The target is a bacterial toxin of the RelE/ParE family, part of a type II toxin-antitoxin system. Its sequence: MRIQILDLAKEDLVAGYRFYEKQEAGLGAYFLRHLYTDIDGLAITAGTHLKPYRHFHRALSKRFPFAIFYTVEDKVVKVRAITDCCRRPSWIRRHLRGA

The site is largely helical, with aliphatic and aromatic side chains lying among charged ones. The binder was a nanobody of 118 residues, with this starting sequence: QVQLVESGGGLVQAGGSLRLSCAASGFLSSNDVMAWFRRAPGKEREFVAAIIGSGALTFYTDSVKGRFTISRDHAKNTVSLQMNSLRPEDTAVYYCATNPGDDRYYYWGQGTRVTVSA

Computed backbone of the complex, before any changes:
């Protein structure tokens, strides 16, 4: 399947990059590379993940405590948000309304 | 092992432009991040810009946003930094960096010096 990263998810990746890079030079790049690798894997695994938030599938990052929220529309995987797994469910629901 | 060689540094007056280039050798995937950092005299290296994929996502530190543009030519294994509206505070040695594979740390080029005169 083709993968499309939508604007909110791009903003989420930028925020994650800045957060980790501020802690240690290189950690933001490491975060991005692993998140992109997890996202690329959705070309094969999309549709197999649980939907804890209505229509959104949730895939967990292998290296980072982050969840990748996506939908499958017209054979395109649309990555809609990328959130820290430690966020409260109410925060995640609010964030996903912008997806 | 990846080797990085920067070029394009020089002396320019405030308000001017420069384009930095970084040639990478070795194995880089499309998901390897390419980044620019800079170090002003007496200061620690600071993040400037990064790009991942074939230009799908770019990142900038706030002080350069709107003035600097990072781009990547994956086929030529190069990354560029177009620097416009240069200011004296942009004076630094600029380093190309990449974080390939499972490695947590950057591989660094030798740096190229940019001097912006008032």

All structures and binding outcomes here were computed, and none was measured. Numbering is sequential along each chain and follows no antibody scheme.

At the start, the binder's CDR2 residues I52, L57 and F59 covered a patch that included target L13, V14, Y17, L32 and Y36. CDR1 reached target A29, Y36 and D40, while CDR3 met residues from target E21 to H34, as well as R63. Each variant was made from, and compared with, the best design so far, called the parent.

## Variant 1: T58A/D102G

T58A/D102G left the binder's predicted hold on the target much tighter than at the start. Binder position 58 had no steady target contact before or after. Binder D102 had formed a hydrogen bond with target H34 and a salt bridge with R63, whereas glycine only grazed target Y30 and R33. Elsewhere, binder L57 gained packing against target V14, and binder N99 a hydrogen bond to the backbone of target G26. With two polar interactions lost, the contacts did not readily explain so large a gain. Both substitutions were carried forward.

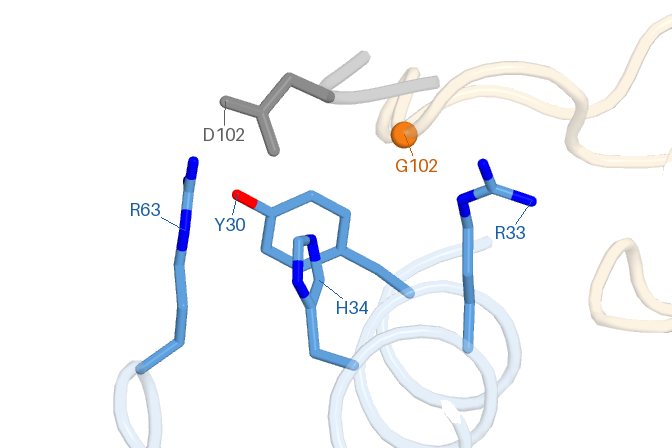
D102G beside target Y30, R33, H34 and R63, with the old side chain gray, the new orange and target residues blue. In every panel, a dashed line is a polar contact in that particular model; a bond that most other predictions lack is treated as absent in the text.

## Variant 2: D32Y/R104N

The prediction was that D32Y/R104N greatly weakened binding. In the parent, binder D32 made a salt bridge with target R33, and binder R104 lay against target Y30. The variant could not be placed reliably, so its contacts were unknown. Losing a charge pair and a long packing side chain may both have mattered. The parent was kept.

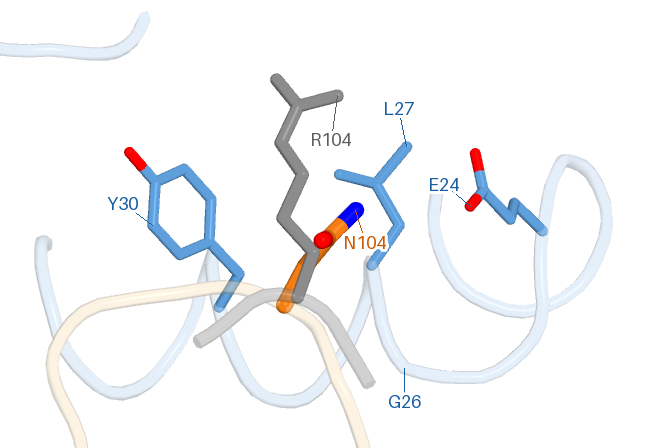
R104N with target E24, G26, L27 and Y30.

## Variant 3: N31T/D103Y

Computationally, the binder carrying N31T/D103Y bound far less favorably than the parent. Binder N31 had rested against target Y36 and hydrogen-bonded to D40. Threonine only brushed them, perhaps because its hydroxyl has less reach than the amide. Binder L57 also lost target V14, while binder position 103 stayed at the fringe of target Y30.

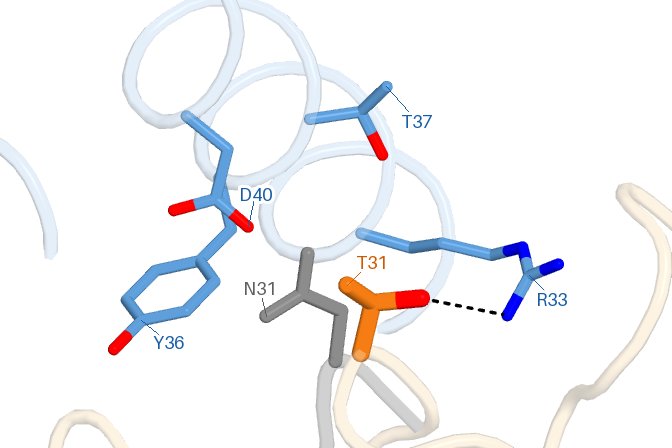
N31T with target R33, Y36, T37 and D40.

## Variant 4: L57D/R104L

The binder was altered by L57D/R104L, and its modelled grip loosened sharply. Binder L57 had nestled among target K10, L13, V14 and Y36, and binder R104 against target Y30. No dependable pose emerged. Burying a carboxylate in a mostly nonpolar patch is costly, which made aspartate a plausible culprit, though the two effects were not separated.

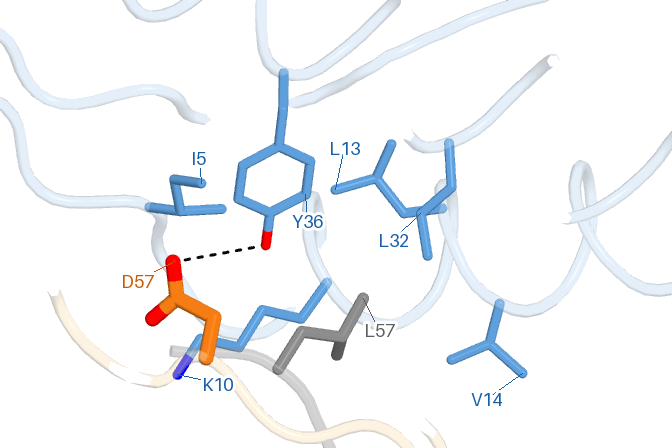
L57D with target I5, K10, L13, V14, L32 and Y36.

## Variant 5: G102W/R104H

For G102W/R104H, the call was that predicted binding fell steeply. Binder G102 had skimmed target Y30 and R33, with binder R104 leaning on the same tyrosine. The variant's position on the target was uncertain. Tryptophan may have crowded the loop, and histidine may have lacked arginine's reach.

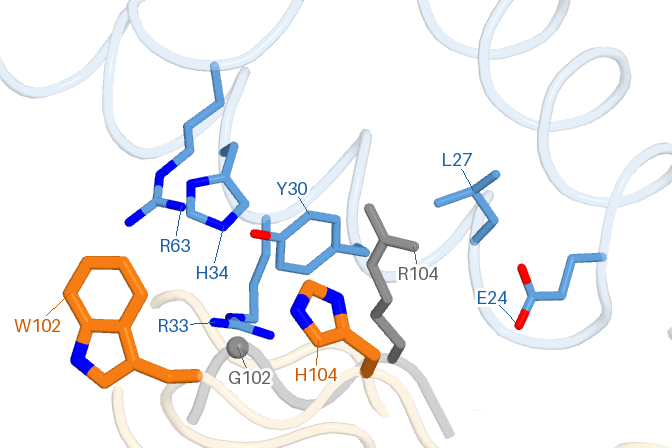
G102W/R104H with target E24, L27, Y30, R33, H34 and R63.

## Variant 6: D32E/Y106W

D32E/Y106W left the computed hold far looser than the parent's, with no trustworthy pose. Binder Y106 had hydrogen-bonded to target Y17 and E21 and lain against E21, A25, G26 and A29. Tryptophan is larger and lacks the hydroxyl, so it may have fitted poorly. Glutamate kept the charge of binder D32, but its extra length could have disturbed the pairing with target R33.

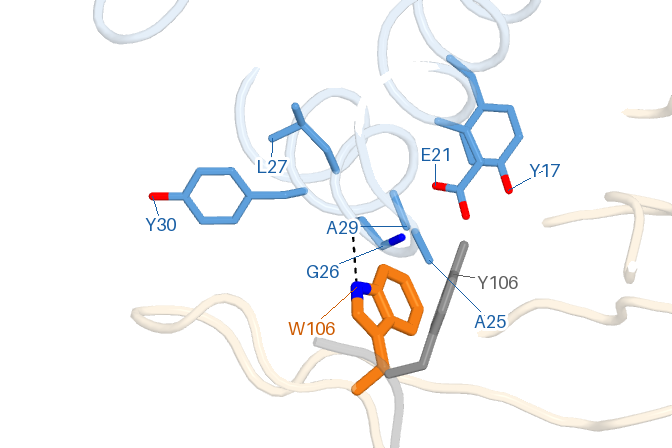
Y106W with target Y17, E21, A25, G26 and A29.

## Variant 7: D32L/N99H

D32L/N99H was expected to weaken binding severely. Leucine could not reproduce the salt bridge from binder D32 to target R33. Binder N99 had sat against target A29 and bonded to the backbone of G26, a close approach that may not accommodate a ring. No convincing complex was available to check either idea.

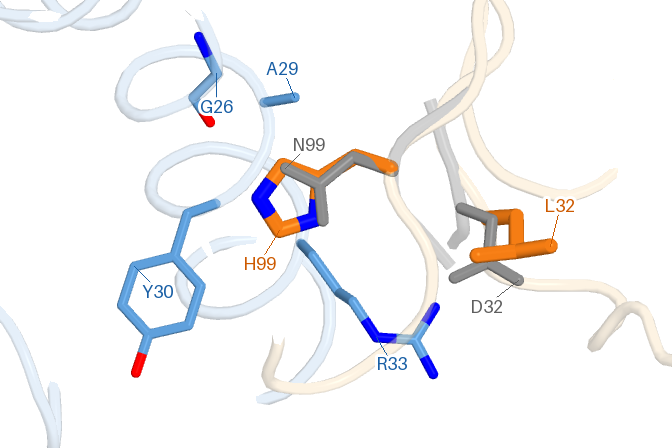
D32L/N99H with target G26, A29, Y30 and R33.

## Variant 8: G101R/Y106N

In the calculations, the binder carrying G101R/Y106N bound comparably to the parent. Binder R101, like the glycine, scarcely met target R33, and binder N106 kept none of the tyrosine's steady contacts. Their neighbours rearranged, however. Binder R104 left target Y30 for a salt bridge with E24 and packing against G26, while binder N99 moved its hydrogen bond from the backbone of target G26 to that of A29. These shifts may have offset the missing ring. The parent was retained.

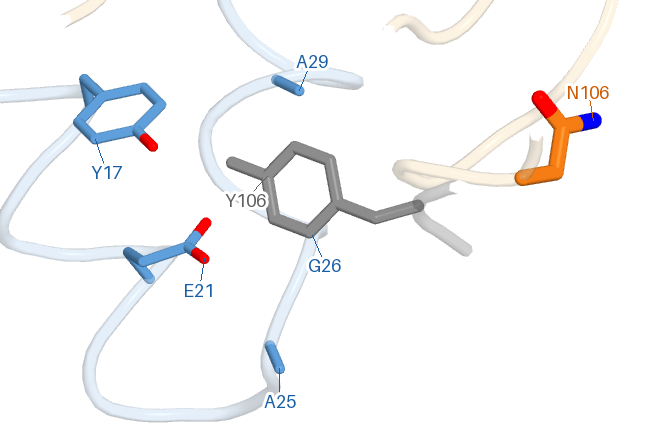
Y106N with target Y17, E21, A25, G26 and A29.

## Variant 9: A56F/F59M

A56F/F59M loosened the binder's predicted grip. Binder M59 kept the phenylalanine's partners, target V14, Y17 and L32. Binder position 56 traded a backbone hydrogen bond with target K10 for packing against I5 and Y36. Meanwhile, binder L57 lost target V14 and Y36, and binder N31 switched its hydrogen bond from target D40 to T37. The new ring may have gained its contacts by displacing the adjacent leucine.

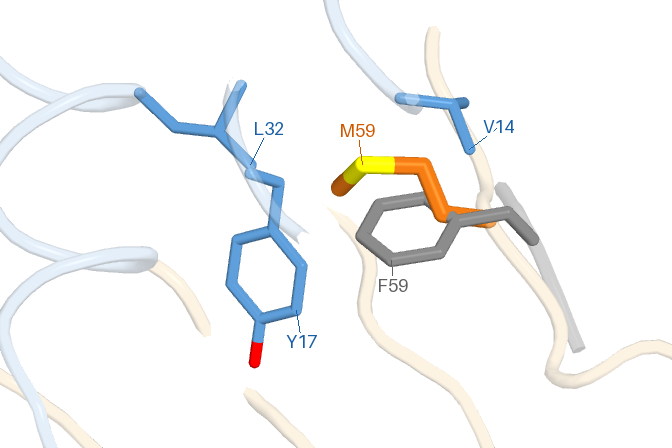
F59M with target V14, Y17 and L32.

## Variant 10: Y105D/Y106D

The verdict on Y105D/Y106D was that computed binding dropped heavily, with no settled pose. Binder Y105 had lightly touched target E24, and binder Y106 had bonded to target Y17 and E21. Two aspartates near those glutamates would probably be repelled. That could explain the contrast with variant 8, where a neutral residue replaced binder Y106.

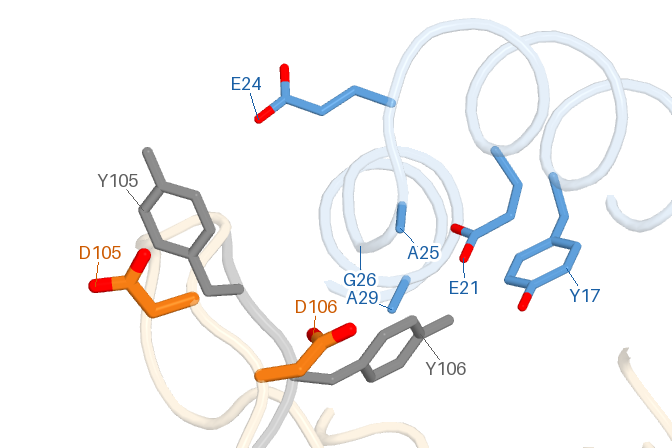
Y105D/Y106D laid onto the parent's pose, with target Y17, E21, E24, A25, G26 and A29.

## Variant 11: N31W/N99W

N31W/N99W made the modelled hold much looser than the parent's. Both binder asparagines had combined packing with a hydrogen bond, N31 to target D40 and N99 to the backbone of target G26. The variant found no reliable placement, possibly because tryptophan was too bulky at one or both positions.

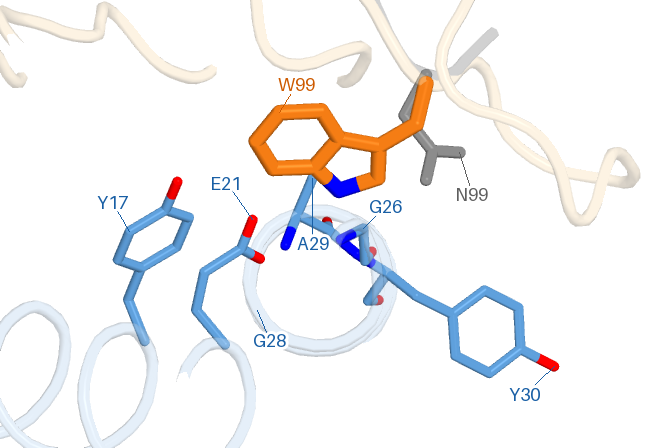
N99W laid onto the parent's pose, with target Y17, E21, G26, G28, A29 and Y30.

## Variant 12: L57H/D103G

L57H/D103G was predicted to weaken binding greatly, and the pose was left in doubt. Histidine put a polar ring where binder L57 had met target L13, V14 and Y36, a likely mismatch. Binder D103 had hardly touched target Y30, although glycine could have made CDR3 more flexible and thus costlier to order.

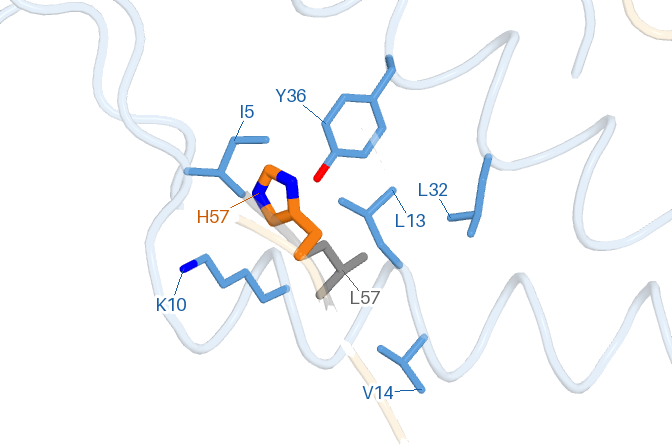
L57H laid onto the parent's pose, with target K10, L13, V14 and Y36.

## Variant 13: N31D/V33D

As modelled, the binder carrying N31D/V33D bound much less favorably than the parent and had no clear pose. Binder N31 had hydrogen-bonded to target D40, which an aspartate would tend to repel. Binder V33 had lain against target A29 and L32, whose nonpolar side chains cannot compensate a charge for losing its surrounding water. Either mismatch could have contributed.

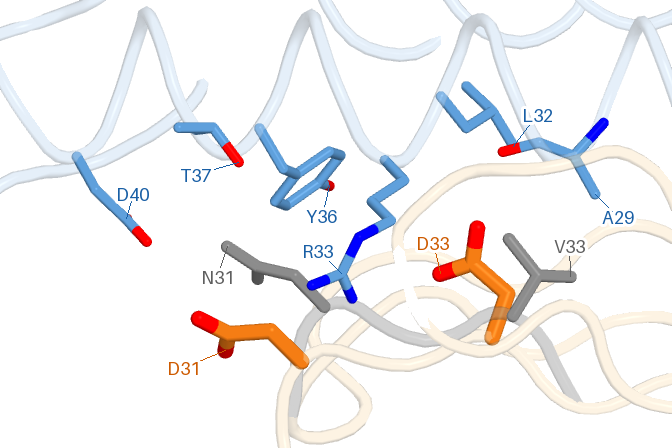
N31D/V33D laid onto the parent's pose, with target A29, L32, R33, Y36, T37 and D40.

## Variant 14: N31M/L57I

The binder received N31M/L57I, and its computed grip became far looser. Binder M31 packed against target Y36 and T37 but offered no hydrogen bond to D40. Binder I57 met target I5 and Y36, giving up K10, L13 and V14. The hydrogen bonds from binder N99 to target G26 and from binder Y106 to target E21 also disappeared. Isoleucine branches closer to the backbone than leucine, so shape may have mattered as well as hydrophobicity.

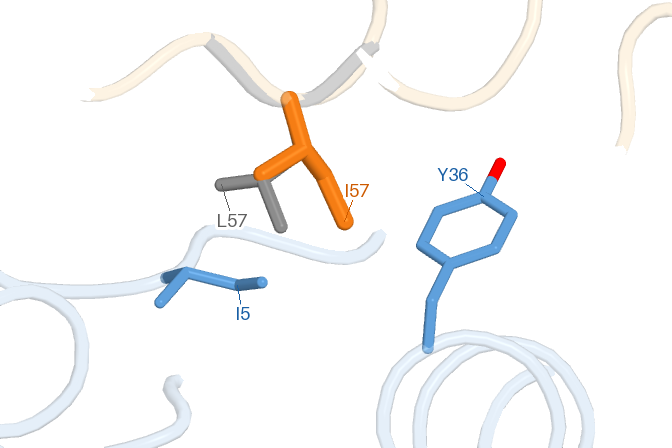
L57I with target I5 and Y36, the parent laid onto the new pose.

## Variant 15: D32R/Y105R

For D32R/Y105R, predicted binding was far down, and no credible pose was found. Reversing the charge of binder D32 probably turned attraction to target R33 into repulsion. Binder Y105 had only grazed target E24, and any attraction an arginine offered there was apparently insufficient.

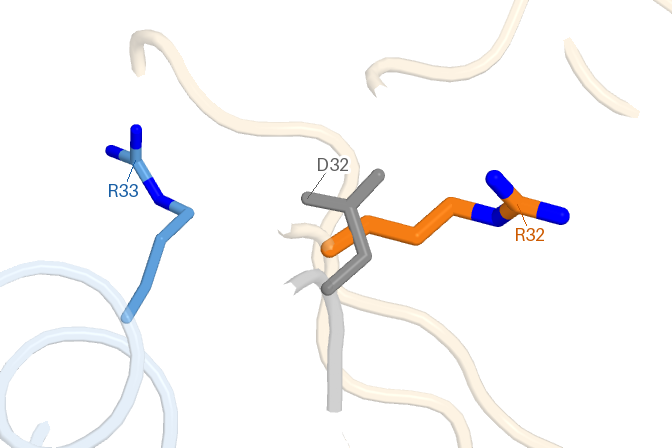
D32R with target R33.

## Variant 16: F59Y/G102T

F59Y/G102T left the expected hold much looser than the parent's. Binder Y59 kept target V14 and Y17 but lost L32, suggesting that the added hydroxyl suited this nonpolar patch poorly. Binder T102 only brushed target Y30, where glycine had also skimmed R33, and binder N99 lost its bond to the backbone of target G26.

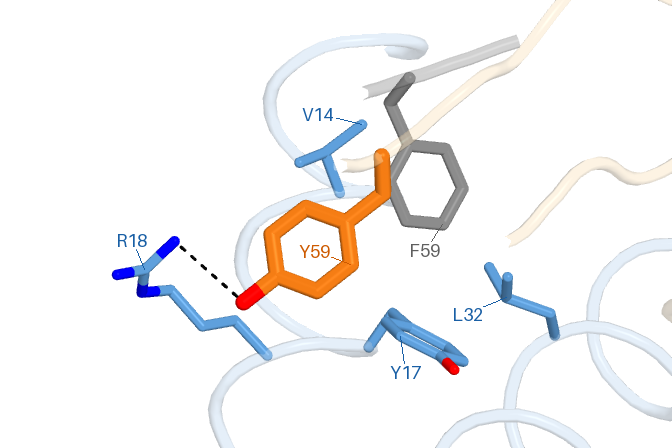
F59Y with target V14, Y17, R18 and L32.

## Variant 17: D32Q/G102D

The prediction was that D32Q/G102D strengthened binding. Binder Q32 gave up the salt bridge with target R33, keeping only a faint contact. The restored binder D102 formed salt bridges with target R33 and R63, hydrogen-bonded to H34 and packed against Y30. In the starting design, this aspartate had not paired with target R33, so neutralizing binder position 32 may have freed that arginine for CDR3. Neither substitution was tested alone, and both passed into the new parent.

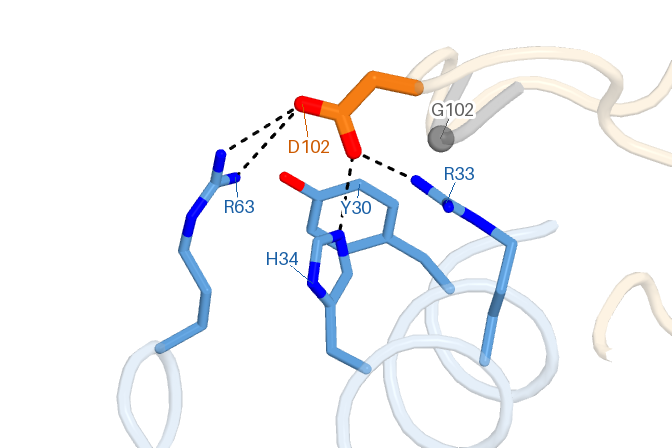
G102D with target Y30, R33, H34 and R63.

## Variant 18: G101L/D102E

Computationally, the binder carrying G101L/D102E bound far less favorably than its parent. Binder L101 preserved the backbone hydrogen bond to target R33, but binder E102 held none of the aspartate's contacts with target Y30, R33, H34 and R63. The charge was unchanged, which pointed to geometry: glutamate may have been too long, or leucine may have reshaped the loop. Neither was kept.

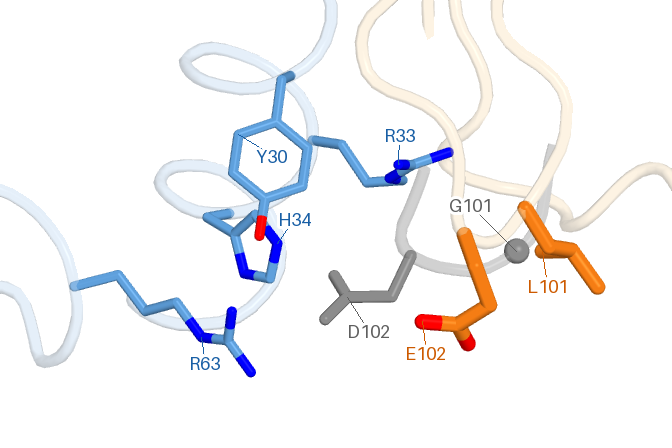
G101L/D102E with target Y30, R33, H34 and R63.

## What the target wants from a binder

The best design overall was variant 17, which differed from the start by D32Q/T58A. It was predicted to bind far better than the start, with a confidently modelled interface. Its sequence: QVQLVESGGGLVQAGGSLRLSCAASGFLSSNQVMAWFRRAPGKEREFVAAIIGSGALAFYTDSVKGRFTISRDHAKNTVSLQMNSLRPEDTAVYYCATNPGDDRYYYWGQGTRVTVSA

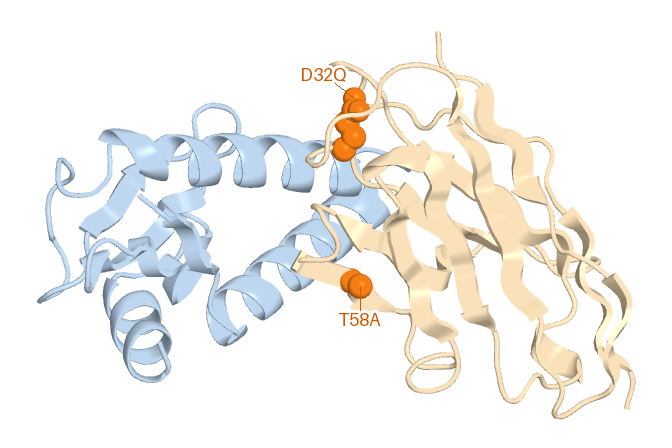
The final complex, with the target pale blue, the binder pale orange and side chains that differ from the start as orange spheres.

The predictions favored a well-fitted hydrophobic core, with binder V33, F47, I52, L57 and F59 covering target L13, V14, Y17, A29, L32 and Y36. Around it, they favored compact amides at binder positions 31 and 99, bonding to target D40 and the backbone of G26. Aspartate at binder position 102, facing target R33, H34 and R63, did best alongside a neutral glutamine at binder position 32. Binder R104 covered target Y30 and binder Y106 bonded to target Y17 and E21, although one variant lost this binder tyrosine at no net predicted cost.

Because substitutions came in pairs, these preferences remain inferences. Taken together, the predictions argued against charged or polar groups in the core, acids facing target E21, E24 or D40, and large rings in place of the binder's two interface asparagines. They also counselled care with conservative exchanges such as L57I, F59Y and D102E, each of which appeared in a variant with much weaker predicted binding.